The target was a DUF4292 domain-containing protein from Hymenobacter.

Target sequence: MRSLLWVAVVALTSACDQQPGGGSSVQQPARKPLYFDVKGFLDTQTALLTKRQAAVEKQVTMRDGQVETTRVVQVDWSKELQIFYQADINKPALRGTYEAQAGLTDASGAPLQVYRRRAGVDNIVDRLQATGGSAPNGIIEAVLTQDNPLFFSRKTLLLNYRNGLLTTYQVRGVQKLVLFDTIRYSATVRVL

Starting minibinder sequence: NSEKDLKEAFEMLRKIFKILKNNIEEIQNFLPEDFKEVFKAYIDLFEIVEKIKDDPELLKKYKEENPEDVKALEELIKFLKNFMKKEKKQ

Co-folded model of the target and the binder:
Amino acid sequence: MRSLLWVAVVALTSACDQQPGGGSSVQQPARKPLYFDVKGFLDTQTALLTKRQAAVEKQVTMRDGQVETTRVVQVDWSKELQIFYQADINKPALRGTYEAQAGLTDASGAPLQVYRRRAGVDNIVDRLQATGGSAPNGIIEAVLTQDNPLFFSRKTLLLNYRNGLLTTYQVRGVQKLVLFDTIRYSATVRVL
Amino acid sequence: NSEKDLKEAFEMLRKIFKILKNNIEEIQNFLPEDFKEVFKAYIDLFEIVEKIKDDPELLKKYKEENPEDVKALEELIKFLKNFMKKEKKQ
């Protein structure tokens, strides 16, 4: 009972804060995303991995540089992938705020979609990079920066997929908060 | 003015701990297992700061019972004021 009440309050608050009447009052699924559809990809992966009851192997770098390897058999995929939703730039308020780079390819020659934040735009995603088209194999990479007088954070989010299914993902970054030591973190997760 | 400075220091600490708490909650699934103890210690400090900030009687009692902590807090205030002064000059 108490847990359901807290979840409902957080969801309602987040929905209100995220959509303050910014002109997308009617969310029609027929409208094409202007940028790579990170949210749609993550929604699909969450459903697929939950249905498969997929386990993971996590490799987390400890403070002494050693790698801690842990196997997690029961994964809450909506919570596990939640951080990657920060890479979604297809919000109505962000239309036209990212610049596409043309003519880019990966090492195998596959097209890459690269979007960079335009100057003066207030959003944490510096860059979003994704394999182009409806390719069954590919990557999604995002670089996020928060920089204010009290707090600096830069993190890189990486997703690899093969045959339409997430195979590995990484979260790595650095942060410095006033009064606290710099934290460097790196985790690589393999879907089993 | 000492009392006003101390109140400003508590407000600054509150902001810092709120940023810490939110950021840790965001990345905790990707942190080493041993970080859990550090995170708990930070949350406990945040709760103490919230108690003291909102209750003048507890603040007075804390000063009387913990003179070394008050000295350390005064040094922290100096550091924060100097840090904020440098950031404003950008």

All structures were predicted, and every effect on binding came from a computed interface score rather than a measurement.

Round 1 put isoleucine in place of Ala72 and tyrosine in place of Phe79, both in binder helix 4. The variant ranked better and became the running best. Position 72 made no stable contact before or after, and Tyr79 kept the packing on target Leu179 but not Val178. As the pose shifted, binder Phe83 and Glu87 left target Pro149. These contacts did not explain the gain.

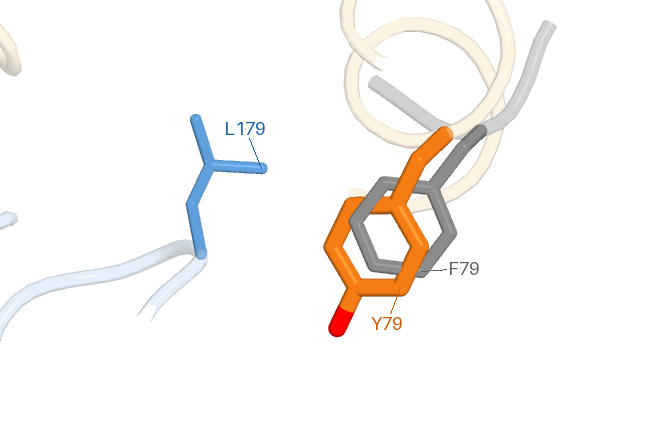
Tyrosine (orange) in place of Phe79 (gray) beside target Leu179 (blue), with the old binder superposed on the new pose. Dashes in these pictures mark polar contacts in a single prediction; the text goes by what most predictions agree on, which may be fewer bonds.

In round 2, phenylalanine in place of Tyr42 in helix 2 was inferior by the score. Without its hydroxyl, the ring still met target Phe180 and also reached Leu5, as did binder Ile72. Binder Phe17 lost target Phe180, however, which may have outweighed those additions.

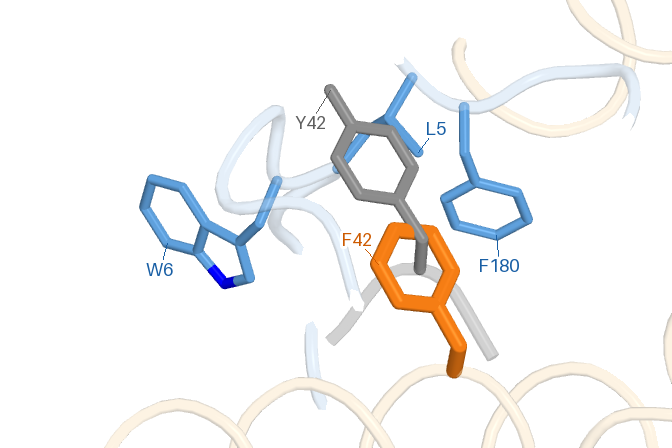
Phenylalanine in place of Tyr42, with target Leu5, Trp6 and Phe180.

Round 3 introduced arginine in place of both Leu13 (helix 1) and Lys40 (helix 2), and ranked far worse. Leu13 had only grazed target Leu179, and neither arginine made a lasting contact. Binder Phe17 again lost target Phe180. A charge at position 13 may have disturbed hydrophobic packing, although neither substitution was tested alone.

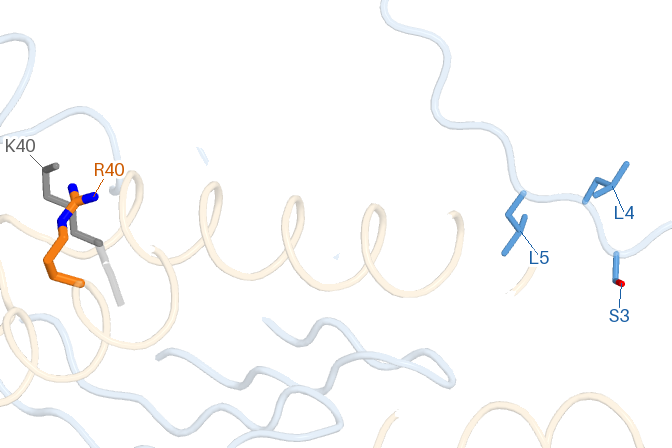
Arginine in place of Lys40, with target Ser3, Leu4 and Leu5.

Round 4 combined phenylalanine in place of Lys21 in helix 1 with lysine in place of Leu31 and threonine in place of Pro32 in the following loop. A much weaker binder was expected. Lys21 had lacked a stable contact, whereas Leu31 had packed against target Tyr185, and Pro32 against target Val60 and Met62. Polar replacements plausibly suited this nonpolar patch poorly, but the variant could not be positioned reliably.

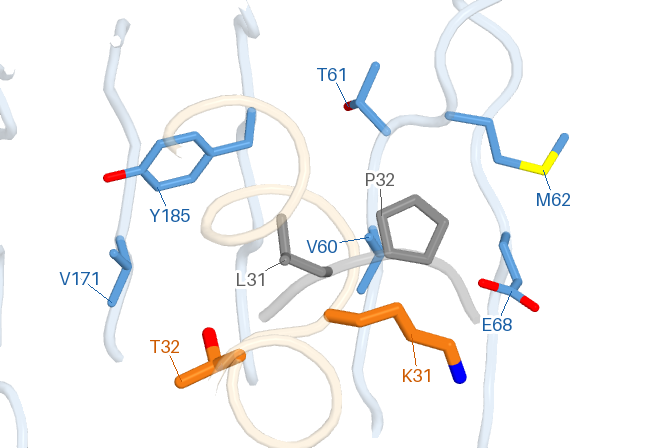
Lysine in place of Leu31 and threonine in place of Pro32, superposed on the earlier pose, with target Val60, Met62 and Tyr185.

Histidine in place of Asn29 in helix 1, together with tryptophan in place of Tyr42, ranked worse in round 5. His29 preserved the backbone hydrogen bond to target Lys58 but exchanged a hydrogen bond to Glu80 for packing against Lys79 and Glu80. Trp42 stayed on target Phe180. Either the lost bond or the added bulk could have been responsible.

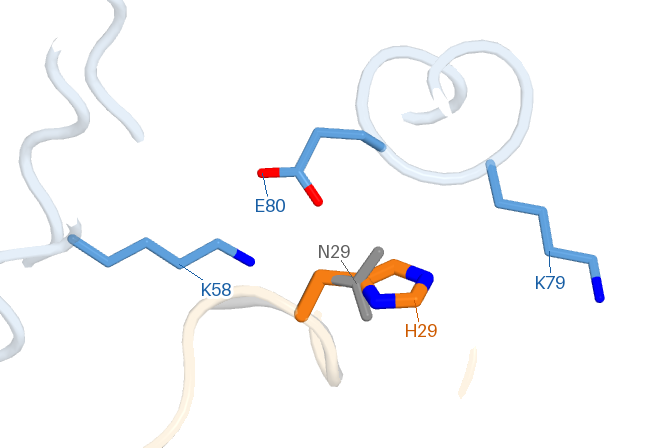
Histidine in place of Asn29, with target Lys58, Lys79 and Glu80.

Round 6, with leucine in place of Glu25 (helix 1) and tryptophan in place of Ala41 (helix 2), ranked about level with the running best and was not kept. Position 25 remained without a stable partner, while the large indole of Trp41 newly reached target Phe180. The shifted pose gained contacts with target Asn148, Glu80 and Met62 but lost others with Leu150 and Leu177, perhaps an even trade.

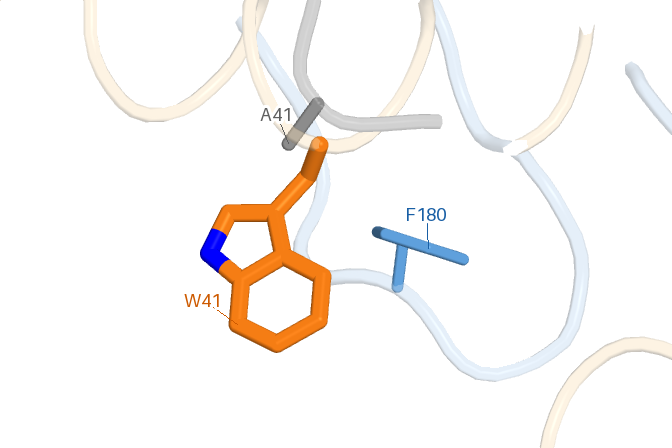
Tryptophan in place of Ala41 beside target Phe180, with the old binder superposed on the new pose.

Round 7 brought valine in place of Phe35 and phenylalanine in place of Leu45 in helix 2, plus tyrosine in place of Phe83 in helix 4. Superior by the score, this became the running best. The smaller Val35 retained target Arg63 and Ile183, position 45 still had no stable contact, and the ring at 83 moved from target Val178 to Pro149. In the new pose, binder Ile16 exchanged target Leu177 for Asn148 and Phe151, binder Met12 and Lys15 left target Leu150, and binder Asn23 hydrogen-bonded to target Gln146. No single substitution could be credited.

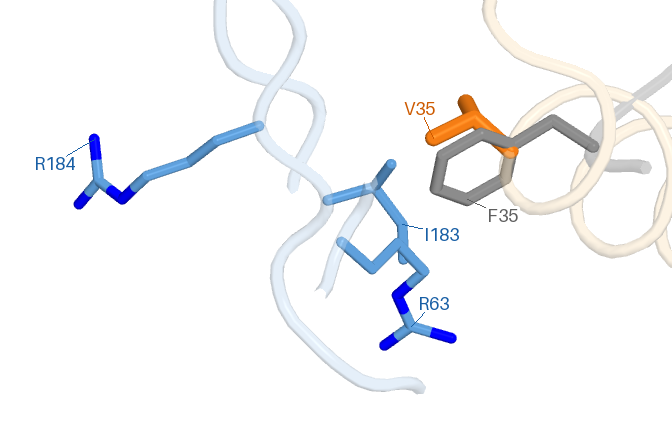
Valine in place of Phe35, with target Arg63, Ile183 and Arg184.

In round 8, phenylalanine in place of both Leu20 and Leu31 and tryptophan in place of Phe30, spanning helix 1 and the loop, ranked far worse. Phe30 had occupied a hydrophobic site formed by target Ile83, Tyr169, Val171, Ala187 and Val189, to which Trp30 added Phe84. Phe20 kept target Phe151 but traded Gln175 and Leu177 for Ile183, and Phe31 kept target Tyr185. Binder Asn29 lost its backbone bond to target Lys58, suggesting that the larger rings crowded the interface.

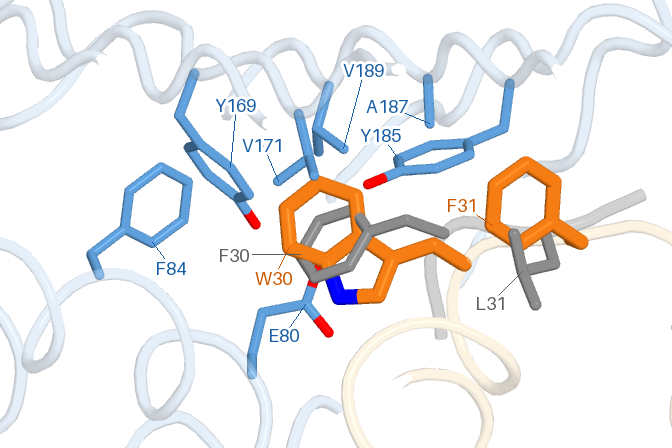
Tryptophan in place of Phe30 and phenylalanine in place of Leu31, with target residues including Phe84, Tyr169, Val171 and Tyr185.

Glutamate in place of Tyr83 was expected to weaken binding in round 9. Packing against target Pro149 disappeared, and binder Ile16 and Tyr42 also lost contacts. Aromatic rings stack well on proline, an interaction that a carboxylate presumably could not replace.

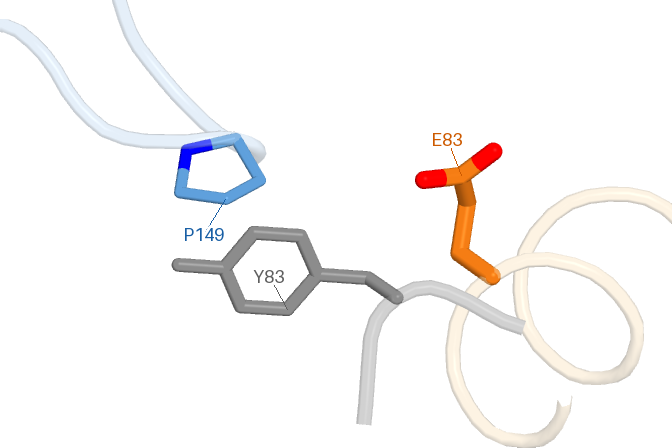
Glutamate in place of Tyr83, with target Pro149.

Round 10 tested aspartate in place of Asn29, which left the ranking essentially unchanged and was not retained. The backbone bond to target Lys58 was lost, and the new negative charge lay near target Glu80. Both changes looked unfavorable, so the contacts did not account for this tolerance.

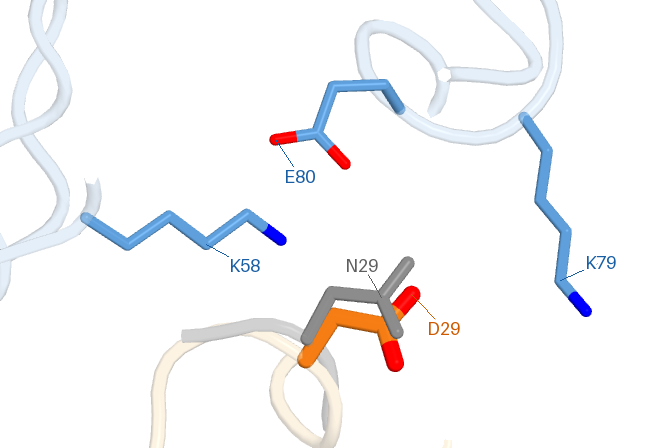
Aspartate in place of Asn29, with target Lys58, Lys79 and Glu80.

Round 11 put asparagine in place of Phe30, glutamate in place of Asp34 (helix 2) and isoleucine in place of Leu76 (helix 4). The result was greatly inferior by the score. Glu34 preserved the contacts with target Met62 and Arg63, but in the shifted pose Asn30 only skimmed the hydrophobic site, and Ile76 loosened the packing on target Leu179. Lost nonpolar contact was the likely cause.

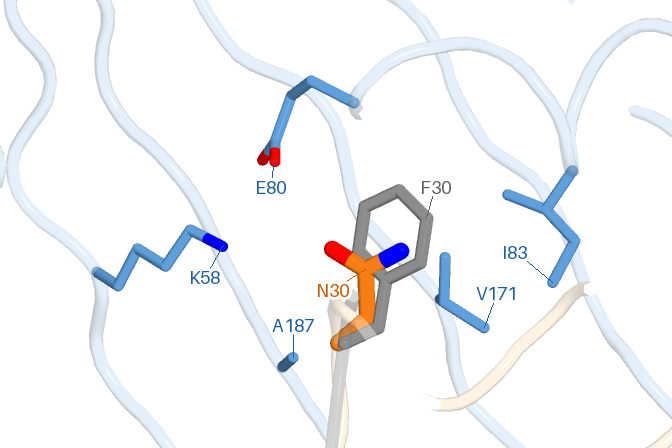
Asparagine in place of Phe30 near target Ile83, Val171 and Ala187, with the old binder superposed on the new pose.

Round 12 restored three starting residues, with phenylalanine in place of both Val35 and Tyr79 and leucine in place of Phe45, and ranked worse. Contacts at positions 35 and 45 were unchanged. In the running best, Tyr79 hydrogen-bonded to the backbone of target Pro149 and packed against Val178, whereas Phe79, lacking the hydroxyl, met only target Leu179. The pose shifted, and binder Ile16 and Asn23 lost the contacts gained in round 7, which may also have contributed.

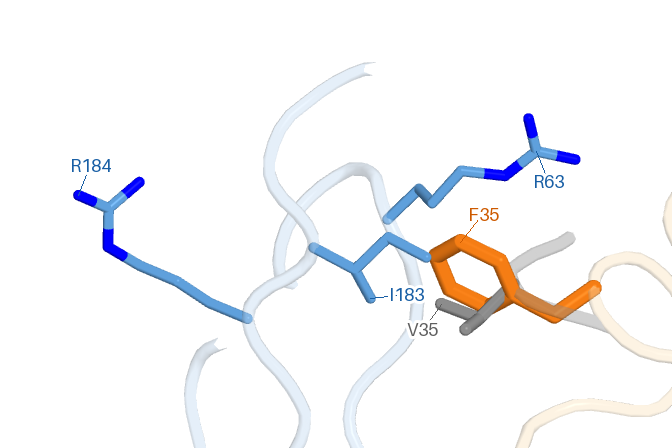
Phenylalanine in place of Val35, with target Arg63, Ile183 and Arg184.

With leucine in place of Phe30, the round 13 design was expected to be a stronger binder and became the running best. Leu30 had fewer partners, target Phe84 and Val171, but binder Glu26 gained target Gln82, and binder Ile27 gained target Lys155 and Val171. A smaller side chain that remained hydrophobic may have let this end of helix 1 settle closer.

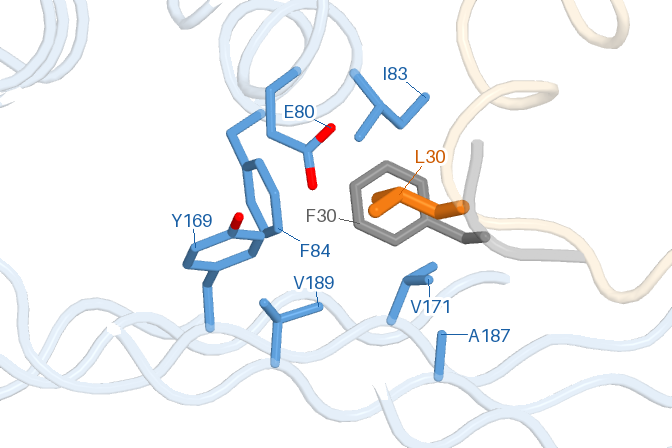
Leucine in place of Phe30, with target residues including Ile83, Phe84, Tyr169 and Val171.

Arginine in place of Ile16 (helix 1) and alanine in place of Phe39 (helix 2) ranked far worse in round 14. Arg16 kept target Asn148, Leu150 and Phe151 but lost Pro149, and brought charge to a largely nonpolar patch. Ala39 lost all the ring's packing against target Gln175, Ile183 and Tyr185. The pose moved, and the contacts that binder Glu26 and Ile27 had just gained disappeared. Either substitution could have caused the decline.

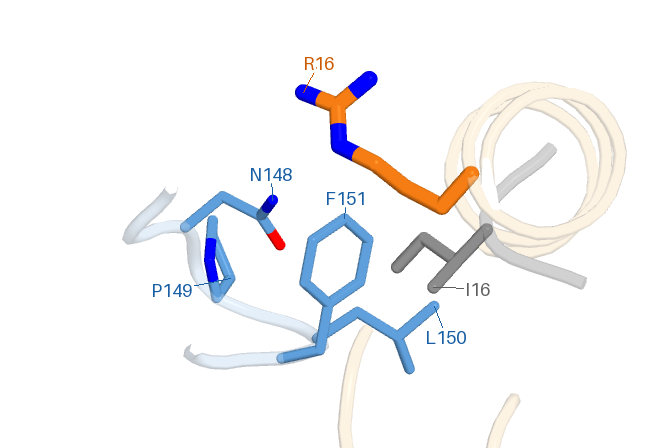
Arginine in place of Ile16, with target Asn148, Pro149, Leu150 and Phe151.

Round 15 paired isoleucine in place of Leu30 with threonine in place of Tyr83, and was far inferior by the score. Ile30 held target Val171 but not Phe84, binder Ile27 lost target Lys155, and Thr83 still touched target Pro149. Both new side chains branch close to the backbone and may have fitted these helical positions poorly, but their effects were not separated.

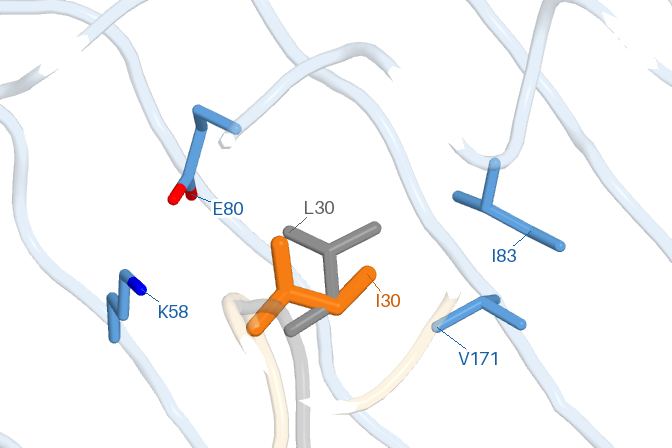
Isoleucine in place of Leu30 near target Lys58, Glu80, Ile83 and Val171, with the old binder superposed on the new pose.

The best design overall came from round 13 and carried Leu30, Val35, Phe45, Ile72, Tyr79 and Tyr83. It ranked far better than the start, and its interface was predicted with confidence.

Final sequence: NSEKDLKEAFEMLRKIFKILKNNIEEIQNLLPEDVKEVFKAYIDFFEIVEKIKDDPELLKKYKEENPEDVKILEELIKYLKNYMKKEKKQ

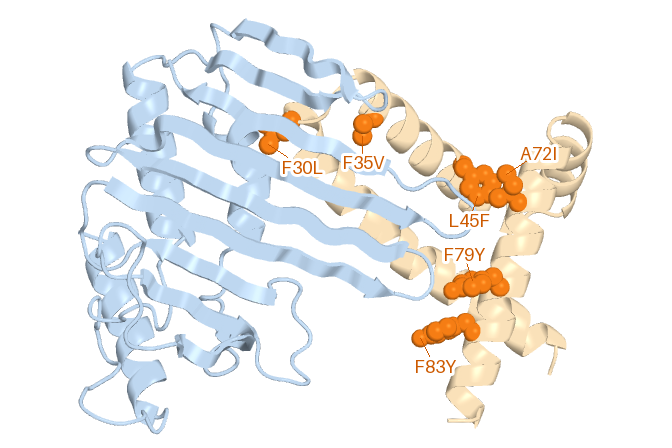
The final complex, with the target pale blue, the binder pale orange and side chains differing from the start as orange spheres.

The predictions favored a broad hydrophobic face with moderately sized side chains around the end of helix 1. The clearest evidence was at binder position 30, where leucine, against target Phe84 and Val171, surpassed phenylalanine, and at 83, where tyrosine on target Pro149 surpassed glutamate. Tyrosine also outranked phenylalanine at 42, beside target Phe180. Combined substitutions gave less direct support for nonpolar Ile16 and Leu20 around target Phe151, Leu31 and Phe39 on target Tyr185, Pro32 on target Val60 and Met62, Leu76 on target Leu179, and a Tyr79 able to hydrogen-bond to the backbone of target Pro149. The predictions disfavored designs with charged or polar residues at these hydrophobic positions, a truncated Phe39, or larger rings at 20, 30 and 31 together.